The target is RecO, a DNA repair protein, from an unclassified member of the Elusimicrobiota. The binder is a nanobody (VHH).

Target sequence: MILNAFGVSLARRALGEYDRLTTVFTEELGKLPVRFVGVCRPAGKLKALAEPAVWAEYRLHVAPRSEFAKCVGGRIVSTFPAARADLARTTALLYCCEILDKLTAERAPSPEKYRLLCATLAALEASPSRWLSLSFGLRLMDLAGFGLRERAPAPAASVWEALHETEPAELAGLGFERAAAMSARRALEAHFETQTGRRLKTAEFRESLLTVPRPEGVTK

Starting nanobody: EVQLLESGGGEVQPGGSLRLSCAASGFISNLLFMSWYRQAPGKQREWVSTILFGGALFYAESVKGRFTISRDNAKNTLYLQMSSLRAEDTAVYYCATLSQGDDSTRGGTYLYWGQGTLVTVKP

Predicted starting complex, target first:
């Protein structure tokens, strides 16, 4: 069956010499392993669609007994080019993709998680906000039934509440003390590890980029 | 798996230049970032420079204008050209990469580190 599905690519790996296997989180079919034939060749037409953190309408061939869907075309909605020109925002895009991939099962649709992802990535494209990936992780854990509020220290819980209640597009207006914000982020990432047994490698990378202390007081 | 090997470290006078290399081997077609870090004795490791899979370049403020990151895709090698070296640039330099899976895995995100190469800028 051939169909069109809106989705966001989360992760990729090589499949043989010329092909790519990309995990795509679709609105209606959930998370799918998608094969891209020949995209590693210099003239590969579907190359951009196979990259991680791309929002597109994918044209998919889905066979009943096939392990993989096959991408046969598509139209890019966004590659998030403004975010990709900013190292911190690119890292946040990949963080959102990693945490979603590690918290979702294949072929389990969730319109709520899909909308949250799209809203968060669009907000990352629109402006540099240090809160977007933290808010995404907190709200995603809640949608997955692993809400942090029940398990977090009081300082992290207050930051969690504010980030959970604020839509992605409006997060740039929030400010928190640096120590409280760092505590909330560490609590989220520790909670994720406790619940999944998995570590967030993009979080490790993000932390490695911090070379200058931020000003004391409220962080915006 | 990805393996990273740094080379090109050594002793240099203030104002001198060095070029560091980081050779990547193993499964490399899924590399997303390649970065340089450094760690001076008794200090925390700090970020120096990153090149993204799309070619965008980023530098720590302390090295901007003096260091140039580059990548040779044909050789799968990351470089750091260091010039106008100062005593505070003395450190062990590490390369690192963020990668998504390899041929033997079903995906995931992986952070790999090299072993480091020592740069000493003499007083």

The site on RecO combines nonpolar helical residues (Leu87, Leu94, Phe205, Leu209) with charged ones (Glu98, Lys201, Glu204), a loop at Pro52 and a strand carrying Arg12. Numbering is sequential along each chain and follows no antibody scheme. All structures and effects here are predictions, and none rests on a measurement. Each nanobody mutant is compared with the reference, the best design up to that point, beginning with the starting sequence.

## Mutant 1: positions 101 and 106

The mutations p.Gly101Asp/p.Arg106Asn change two CDR3 residues that have no stable contact with RecO. Predicted affinity is much higher, and this mutant becomes the reference.

Nanobody Asp101 only grazes RecO Lys201, and Asn106 stays free. The nanobody repositions, however, bringing its Phe53 against RecO Arg12, Glu51 and Pro52 while its Phe27, Asn30 and Thr50 lose contacts. A more negative CDR3 may suit the basic residues nearby, but neither mutation can be credited alone.

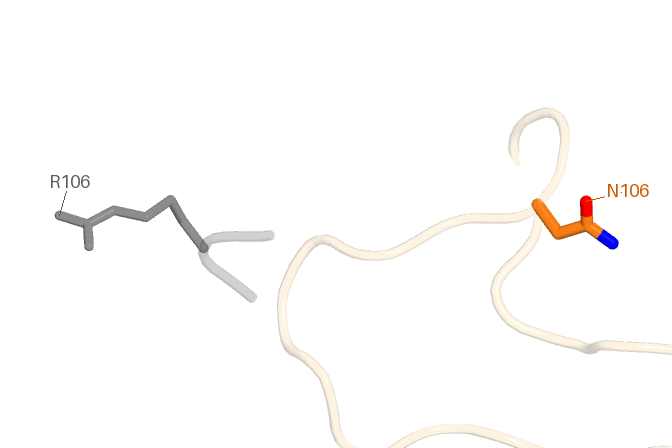
The p.Arg106Asn site, with the old binder laid onto the new pose, the old side chain gray and the new one orange; target residues, otherwise blue, are too distant to appear. The close-ups each come from a single predicted structure, whose polar contacts are dashed; the text counts only contacts that most of the models share.

## Mutant 2: positions 35 and 54

In p.Ser35Glu/p.Gly54Lys, charges replace a CDR1 serine that brushes RecO Phe205 and a CDR2 glycine with no regular partner. The pair is predicted to weaken binding greatly.

No reliable bound arrangement emerges. Glutamate may be poorly tolerated beside an aromatic ring, or lysine may not fit where glycine does.

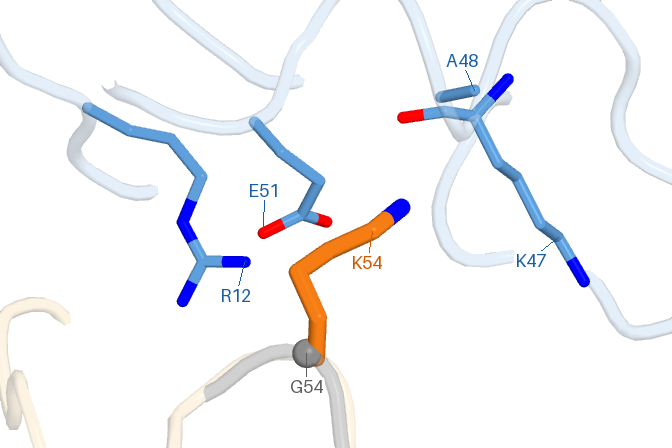
The p.Gly54Lys variant laid onto the earlier pose, with RecO Arg12, Lys47, Ala48 and Glu51.

## Mutant 3: positions 35 and 100

Two side chains grow in p.Ser35Met/p.Gln100Tyr. Nanobody Ser35 lies at the edge of RecO Phe205, and Gln100 in CDR3 has a backbone hydrogen bond to RecO Lys201. The modelled interaction gets much weaker.

The complex is too uncertain to supply new contacts. Crowding is possible at either position.

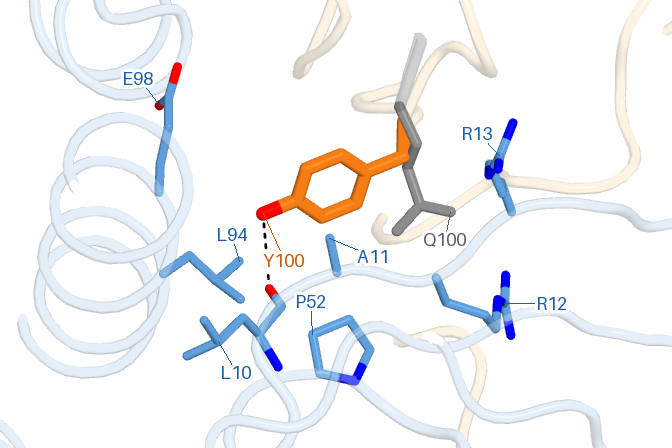
The p.Gln100Tyr site, with RecO residues including Arg12, Pro52, Leu94 and Glu98.

## Mutant 4: positions 53 and 108

The pair p.Phe53Val/p.Gly108Tyr replaces a CDR2 ring resting against RecO Arg12, Glu51, Pro52 and Leu94, and a CDR3 glycine whose backbone bonds to RecO Arg199. It is predicted to impair binding severely.

The nanobody cannot be placed with confidence. Valine probably cannot span the surface that the ring covers, and tyrosine may disturb a backbone shape that glycine allows.

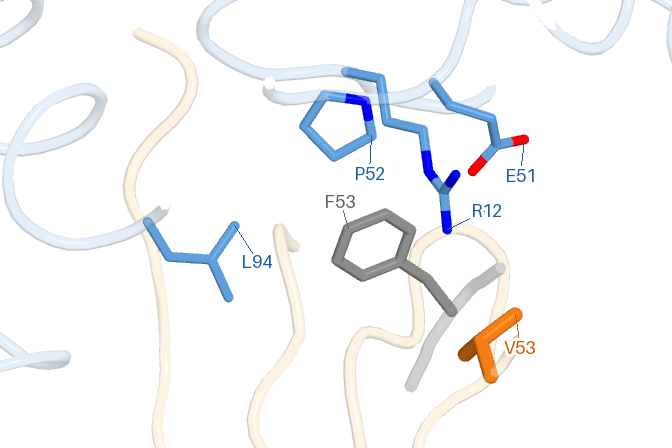
The p.Phe53Val site, with RecO Arg12, Glu51, Pro52 and Leu94.

## Mutant 5: positions 98 and 103

Aromatic residues enter CDR3 with p.Leu98Tyr/p.Asp103Trp. The leucine sits against RecO Lys201 and Phe205, whereas the aspartate has no lasting contact. Predicted affinity is far lower.

With no dependable structure, the cause is open. Tyrosine might overfill the leucine's space, and tryptophan trades a negative charge for considerable bulk.

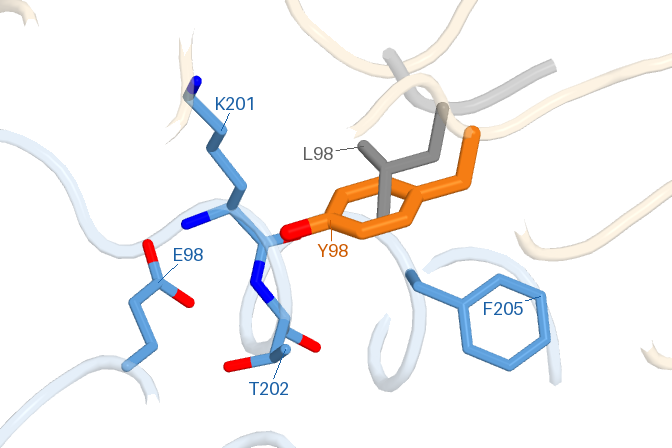
The p.Leu98Tyr site, with RecO Glu98, Lys201, Thr202 and Phe205.

## Mutant 6: positions 29 and 111

In p.Ser29Glu/p.Leu111Asn, the outgoing CDR1 serine has a backbone hydrogen bond to RecO Arg12, and the CDR3 leucine leans on RecO Glu204. The change is predicted to diminish binding.

Nanobody Glu29 meets RecO Ala14 and forms a salt bridge with RecO Arg20, but the new asparagine hardly reaches RecO Glu204. Nanobody Gly108 and Thr109 also lose their hydrogen bonds. The loosening of CDR3 seems to outweigh the gains in CDR1.

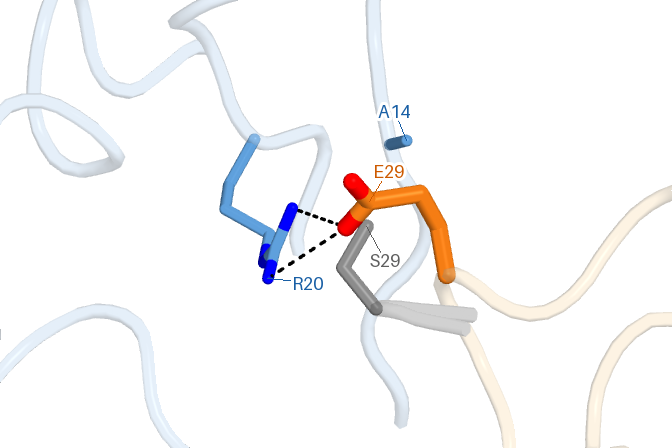
The p.Ser29Glu site, with RecO Ala14 and Arg20.

## Mutant 7: positions 33 and 58

Two rings are exchanged in p.Phe33Gly/p.Phe58Met. Phe33 in CDR1 contacts RecO Leu94 and Phe205, and Phe58 in CDR2 lies along RecO Ala85, Asp86 and Leu87. The modelled interaction gets far weaker.

Its geometry is unresolved. Lost nonpolar packing is a likely cause, since glycine has no side chain and methionine lacks a flat face, though their shares are unknown.

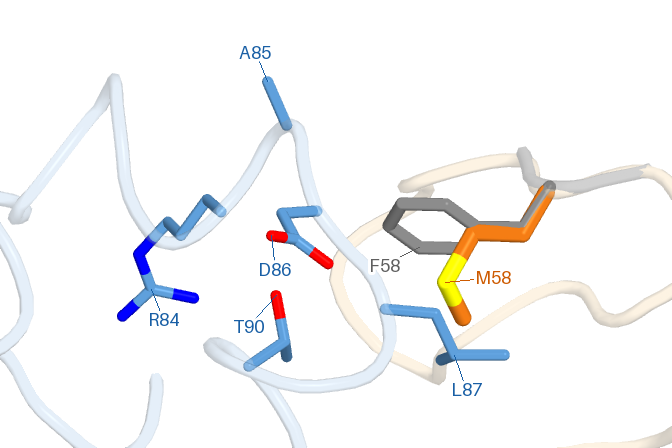
The p.Phe58Met variant laid onto the earlier pose, with RecO Arg84 through Leu87 and Thr90.

## Mutant 8: positions 110 and 111

The mutations p.Tyr110Trp/p.Leu111Tyr alter neighbors in CDR3. The original tyrosine covers RecO Arg199, Leu200 and Lys201, hydrogen bonds to that arginine's backbone, and uses its own backbone to bond to RecO Glu204, which the leucine also touches. Predicted affinity is lower.

Nanobody Trp110 lies against RecO Phe205 and Ser208 instead, while the new tyrosine hydrogen bonds to RecO Lys201. These contacts apparently do not repay the loss of the original tyrosine's fit and of nanobody Gln100's backbone bond.

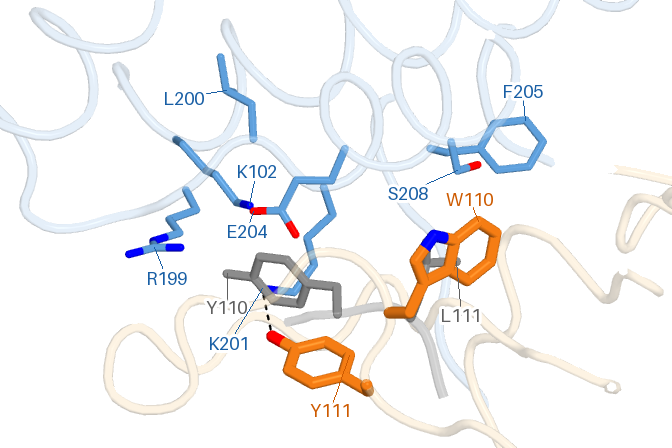
The p.Tyr110Trp/p.Leu111Tyr sites, with RecO residues including Arg199, Lys201, Glu204, Phe205 and Ser208.

## Mutant 9: positions 110 and 111 again

With p.Tyr110Asn/p.Leu111Val, smaller residues replace the tyrosine along RecO Arg199 to Lys201 and the leucine beside RecO Glu204. This is predicted to weaken binding sharply.

The asparagine only skims RecO Lys201, and the valine contacts RecO Lys201 and Phe205. The nanobody moves, and its Phe53 leaves RecO Arg12, Glu51 and Pro52. Together with mutant 8, this suggests that the original pair helps set the binding orientation.

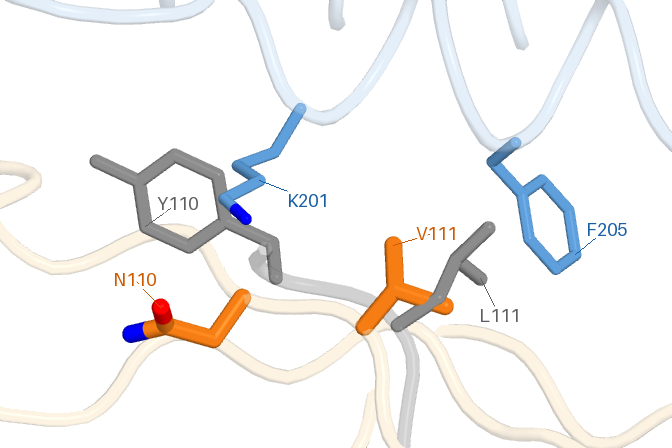
The p.Tyr110Asn/p.Leu111Val sites, old binder laid onto the new pose, with RecO Lys201 and Phe205.

## Mutant 10: positions 58 and 101

In p.Phe58Trp/p.Asp101Glu, the ring against RecO Ala85 to Leu87 widens and the acid near RecO Lys201 lengthens. Predicted affinity is essentially unchanged, so the reference stays.

The tryptophan contacts RecO Asp86, Leu87 and Thr90 and hydrogen bonds to the backbone of RecO Arg84. The glutamate remains marginal. Nanobody Phe53 loses RecO Glu51 and Pro52, which may offset any gain.

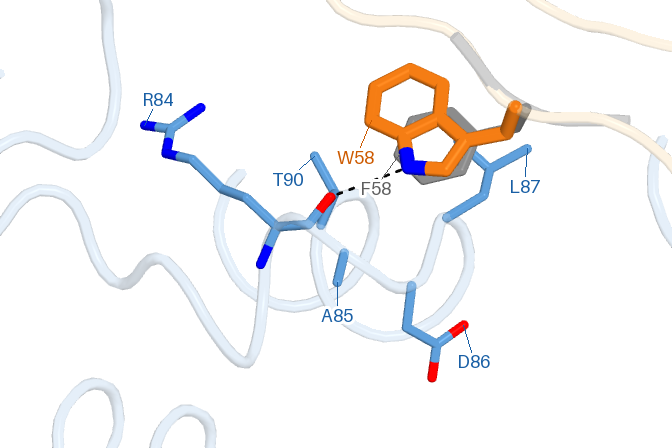
The p.Phe58Trp site, with RecO Arg84 through Leu87 and Thr90.

## Mutant 11: positions 29 and 53

The pair p.Ser29Phe/p.Phe53Gln changes the serine whose backbone bonds to RecO Arg12 and the ring spanning RecO Arg12, Glu51, Pro52 and Leu94. It is predicted to diminish binding greatly.

No trustworthy placement results. As in mutant 4, losing the nanobody's Phe53 ring is a plausible cause, but both cases involve a second mutation.

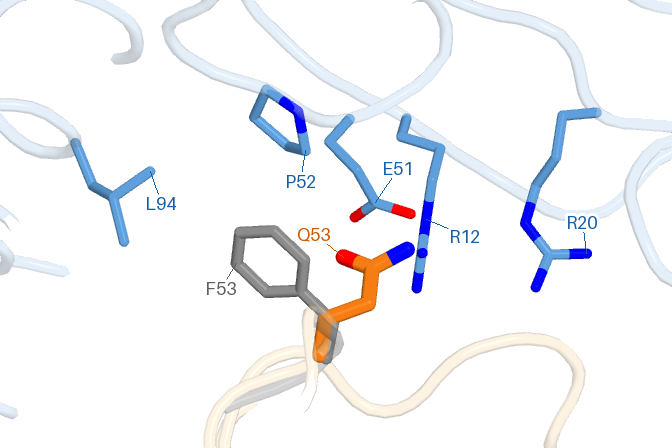
The p.Phe53Gln variant laid onto the earlier pose, with RecO Arg12, Arg20, Glu51, Pro52 and Leu94.

## Mutant 12: positions 100 and 102

CDR3 receives two hydroxyl side chains in p.Gln100Ser/p.Asp102Thr. The glutamine has a backbone bond to RecO Lys201, and the aspartate forms a salt bridge with RecO Arg198 while lying near the like charge of RecO Asp101. Predicted affinity is much lower.

Neither replacement keeps a stable contact, and nanobody Leu98 parts from RecO Phe205. Loss of the salt bridge and loosening of the loop may both contribute.

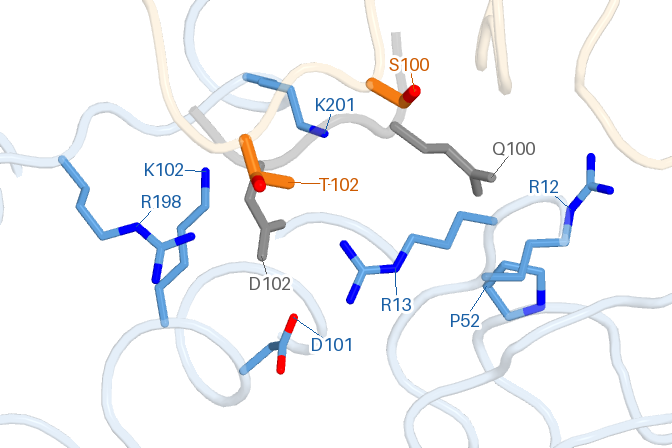
The p.Gln100Ser/p.Asp102Thr sites, with RecO residues including Arg12, Asp101, Lys102, Arg198 and Lys201.

## Mutant 13: positions 30 and 109

The mutations p.Asn30Asp/p.Thr109Asn replace a CDR1 asparagine that grazes RecO Ala14 and a CDR3 threonine hydrogen bonded to RecO Glu204. They are predicted to improve binding, and both carry forward in the new reference.

Nanobody Asp30 forms salt bridges with RecO Arg12 and Arg20. Nanobody Asn109 only brushes RecO Arg199 and Glu204, and the nanobody's Phe53 loses RecO Arg12. Pairing an acid with two arginines is the likeliest benefit, although it is not tested alone.

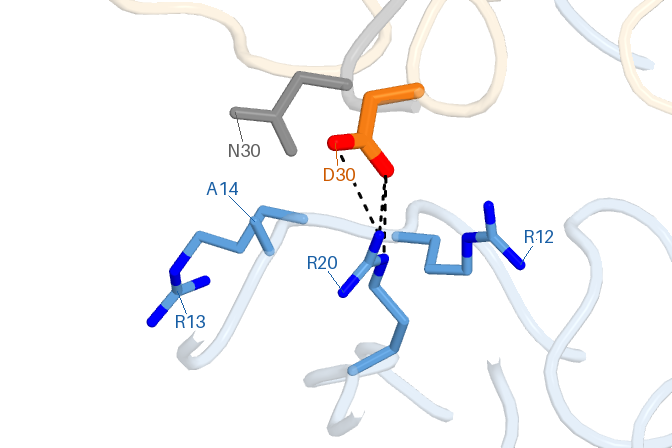
The p.Asn30Asp site, with RecO Arg12, Arg13, Ala14 and Arg20.

## Mutant 14: positions 35 and 100

In p.Ser35Ile/p.Gln100Arg, the old serine lightly contacts RecO Phe205. The glutamine, in this reference, rests on RecO Arg12 and keeps its backbone bond to RecO Lys201. The modelled interaction gets weaker.

Isoleucine settles against RecO Phe205, but arginine scarcely reaches RecO Lys201, and nanobody Phe53 loses RecO Pro52. A positive charge may be unwelcome among these basic target residues.

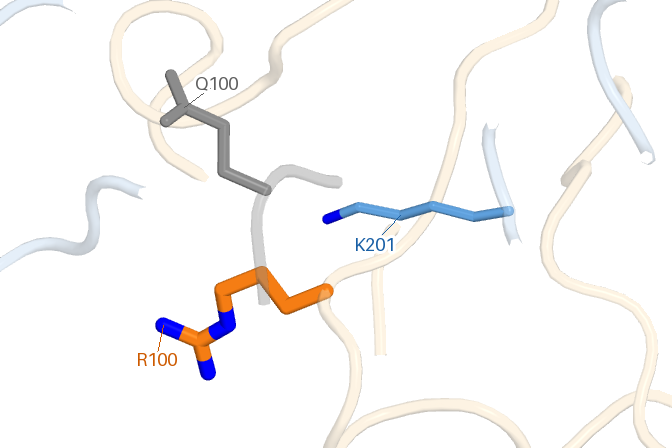
The p.Gln100Arg site, old binder laid onto the new pose, with RecO Lys201.

## Mutant 15: positions 58 and 101

The pair p.Phe58Lys/p.Asp101Gly replaces the ring along RecO Ala85 to Leu87 and an acid now just within reach of RecO Arg12 and Lys201. It is predicted to impair binding heavily.

Lysine retains only a faint contact with RecO Ala85, and glycine has no stable partner. The nanobody reorients, breaking contacts from its Tyr37 to RecO Ser208 and from its Trp47 to RecO Leu87. Lost ring packing and a more positive charge could both matter.

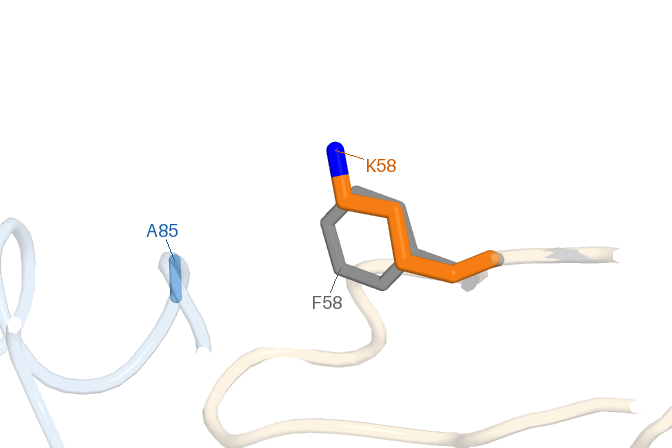
The p.Phe58Lys site, old binder laid onto the new pose, with RecO Ala85.

## Mutant 16: positions 58 and 101 again

With p.Phe58Leu/p.Asp101Glu, leucine replaces the ring at RecO Ala85 to Leu87, and a longer acid replaces the one near RecO Arg12 and Lys201. Predicted affinity is far lower.

In an altered orientation, leucine meets RecO Arg84 and Ala85, glutamate finds no regular partner, and nanobody Asp30 loses its bridge to RecO Arg12. The same glutamate is tolerated alongside tryptophan in mutant 10, which points toward the missing ring, although the references differ.

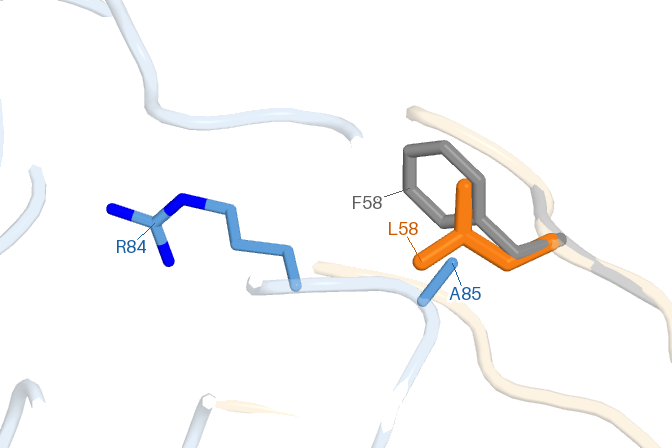
The p.Phe58Leu site, old binder laid onto the new pose, with RecO Arg84 and Ala85.

## Mutant 17: positions 100 and 111

The mutations p.Gln100Asp/p.Leu111Asn change the glutamine at RecO Arg12 and Lys201 and the leucine that holds RecO Glu204 through packing and a backbone bond. The modelled interaction gets much weaker.

Both new residues make only glancing contacts. The nanobody sits differently, its Tyr110 losing the bond to RecO Arg199 and its Leu52 leaving RecO Thr90. Extra negative charge in CDR3 apparently cannot substitute for local fit.

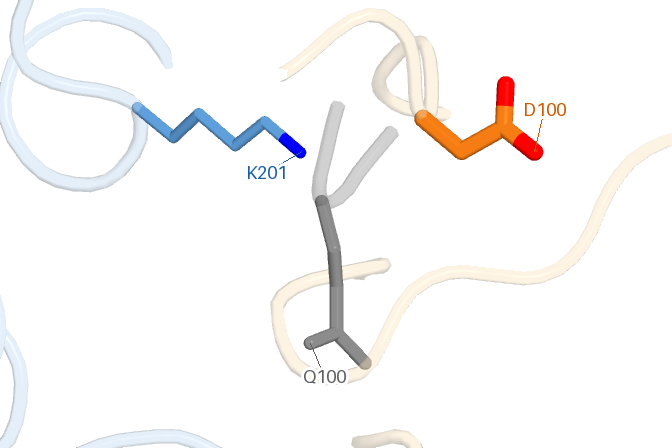
The p.Gln100Asp site, old binder laid onto the new pose, with RecO Lys201.

## What the predictions favor

Mutant 13 ranks highest, with predicted affinity much higher than that of the starting nanobody. It carries p.Asn30Asp/p.Gly101Asp/p.Arg106Asn/p.Thr109Asn, and its interface is modelled with confidence.

Final nanobody: EVQLLESGGGEVQPGGSLRLSCAASGFISDLLFMSWYRQAPGKQREWVSTILFGGALFYAESVKGRFTISRDNAKNTLYLQMSSLRAEDTAVYYCATLSQDDDSTNGGNYLYWGQGTLVTVKP

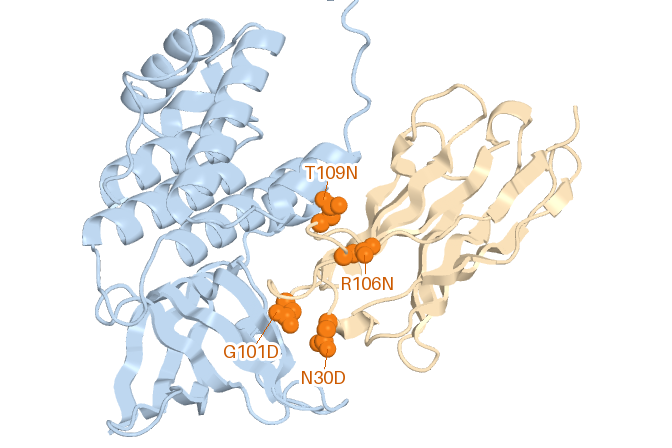
The final complex, with RecO pale blue, the nanobody pale orange and side chains that differ from the start as orange spheres.

The predictions favor aromatic nanobody residues over RecO's loops: Phe53 at RecO Glu51 and Pro52, phenylalanine or tryptophan at position 58 near RecO Asp86 and Leu87, and Tyr110 along RecO Arg199 to Lys201. Nanobody Leu32, Phe33, Trp47 and Leu98 cover the nonpolar helical surface, and its Tyr37 hydrogen bonds to RecO Ser208.

They also favor acids placed at basic patches, with nanobody Asp30 facing RecO Arg12 and Arg20, and nanobody Asp102 facing RecO Lys102, Arg198 and Lys201. CDR3 does best retaining Gln100, Gly108 and Leu111, whose backbones bond to RecO Lys201, Arg199 and Glu204, respectively.

Because all mutations come in pairs, preferences at single positions remain inferences. On that footing, the predictions argue against removing interface rings, enlarging nanobody Ser35, adding bulk or positive charge to CDR3, and gaining a new contact at the cost of that loop's backbone bonds.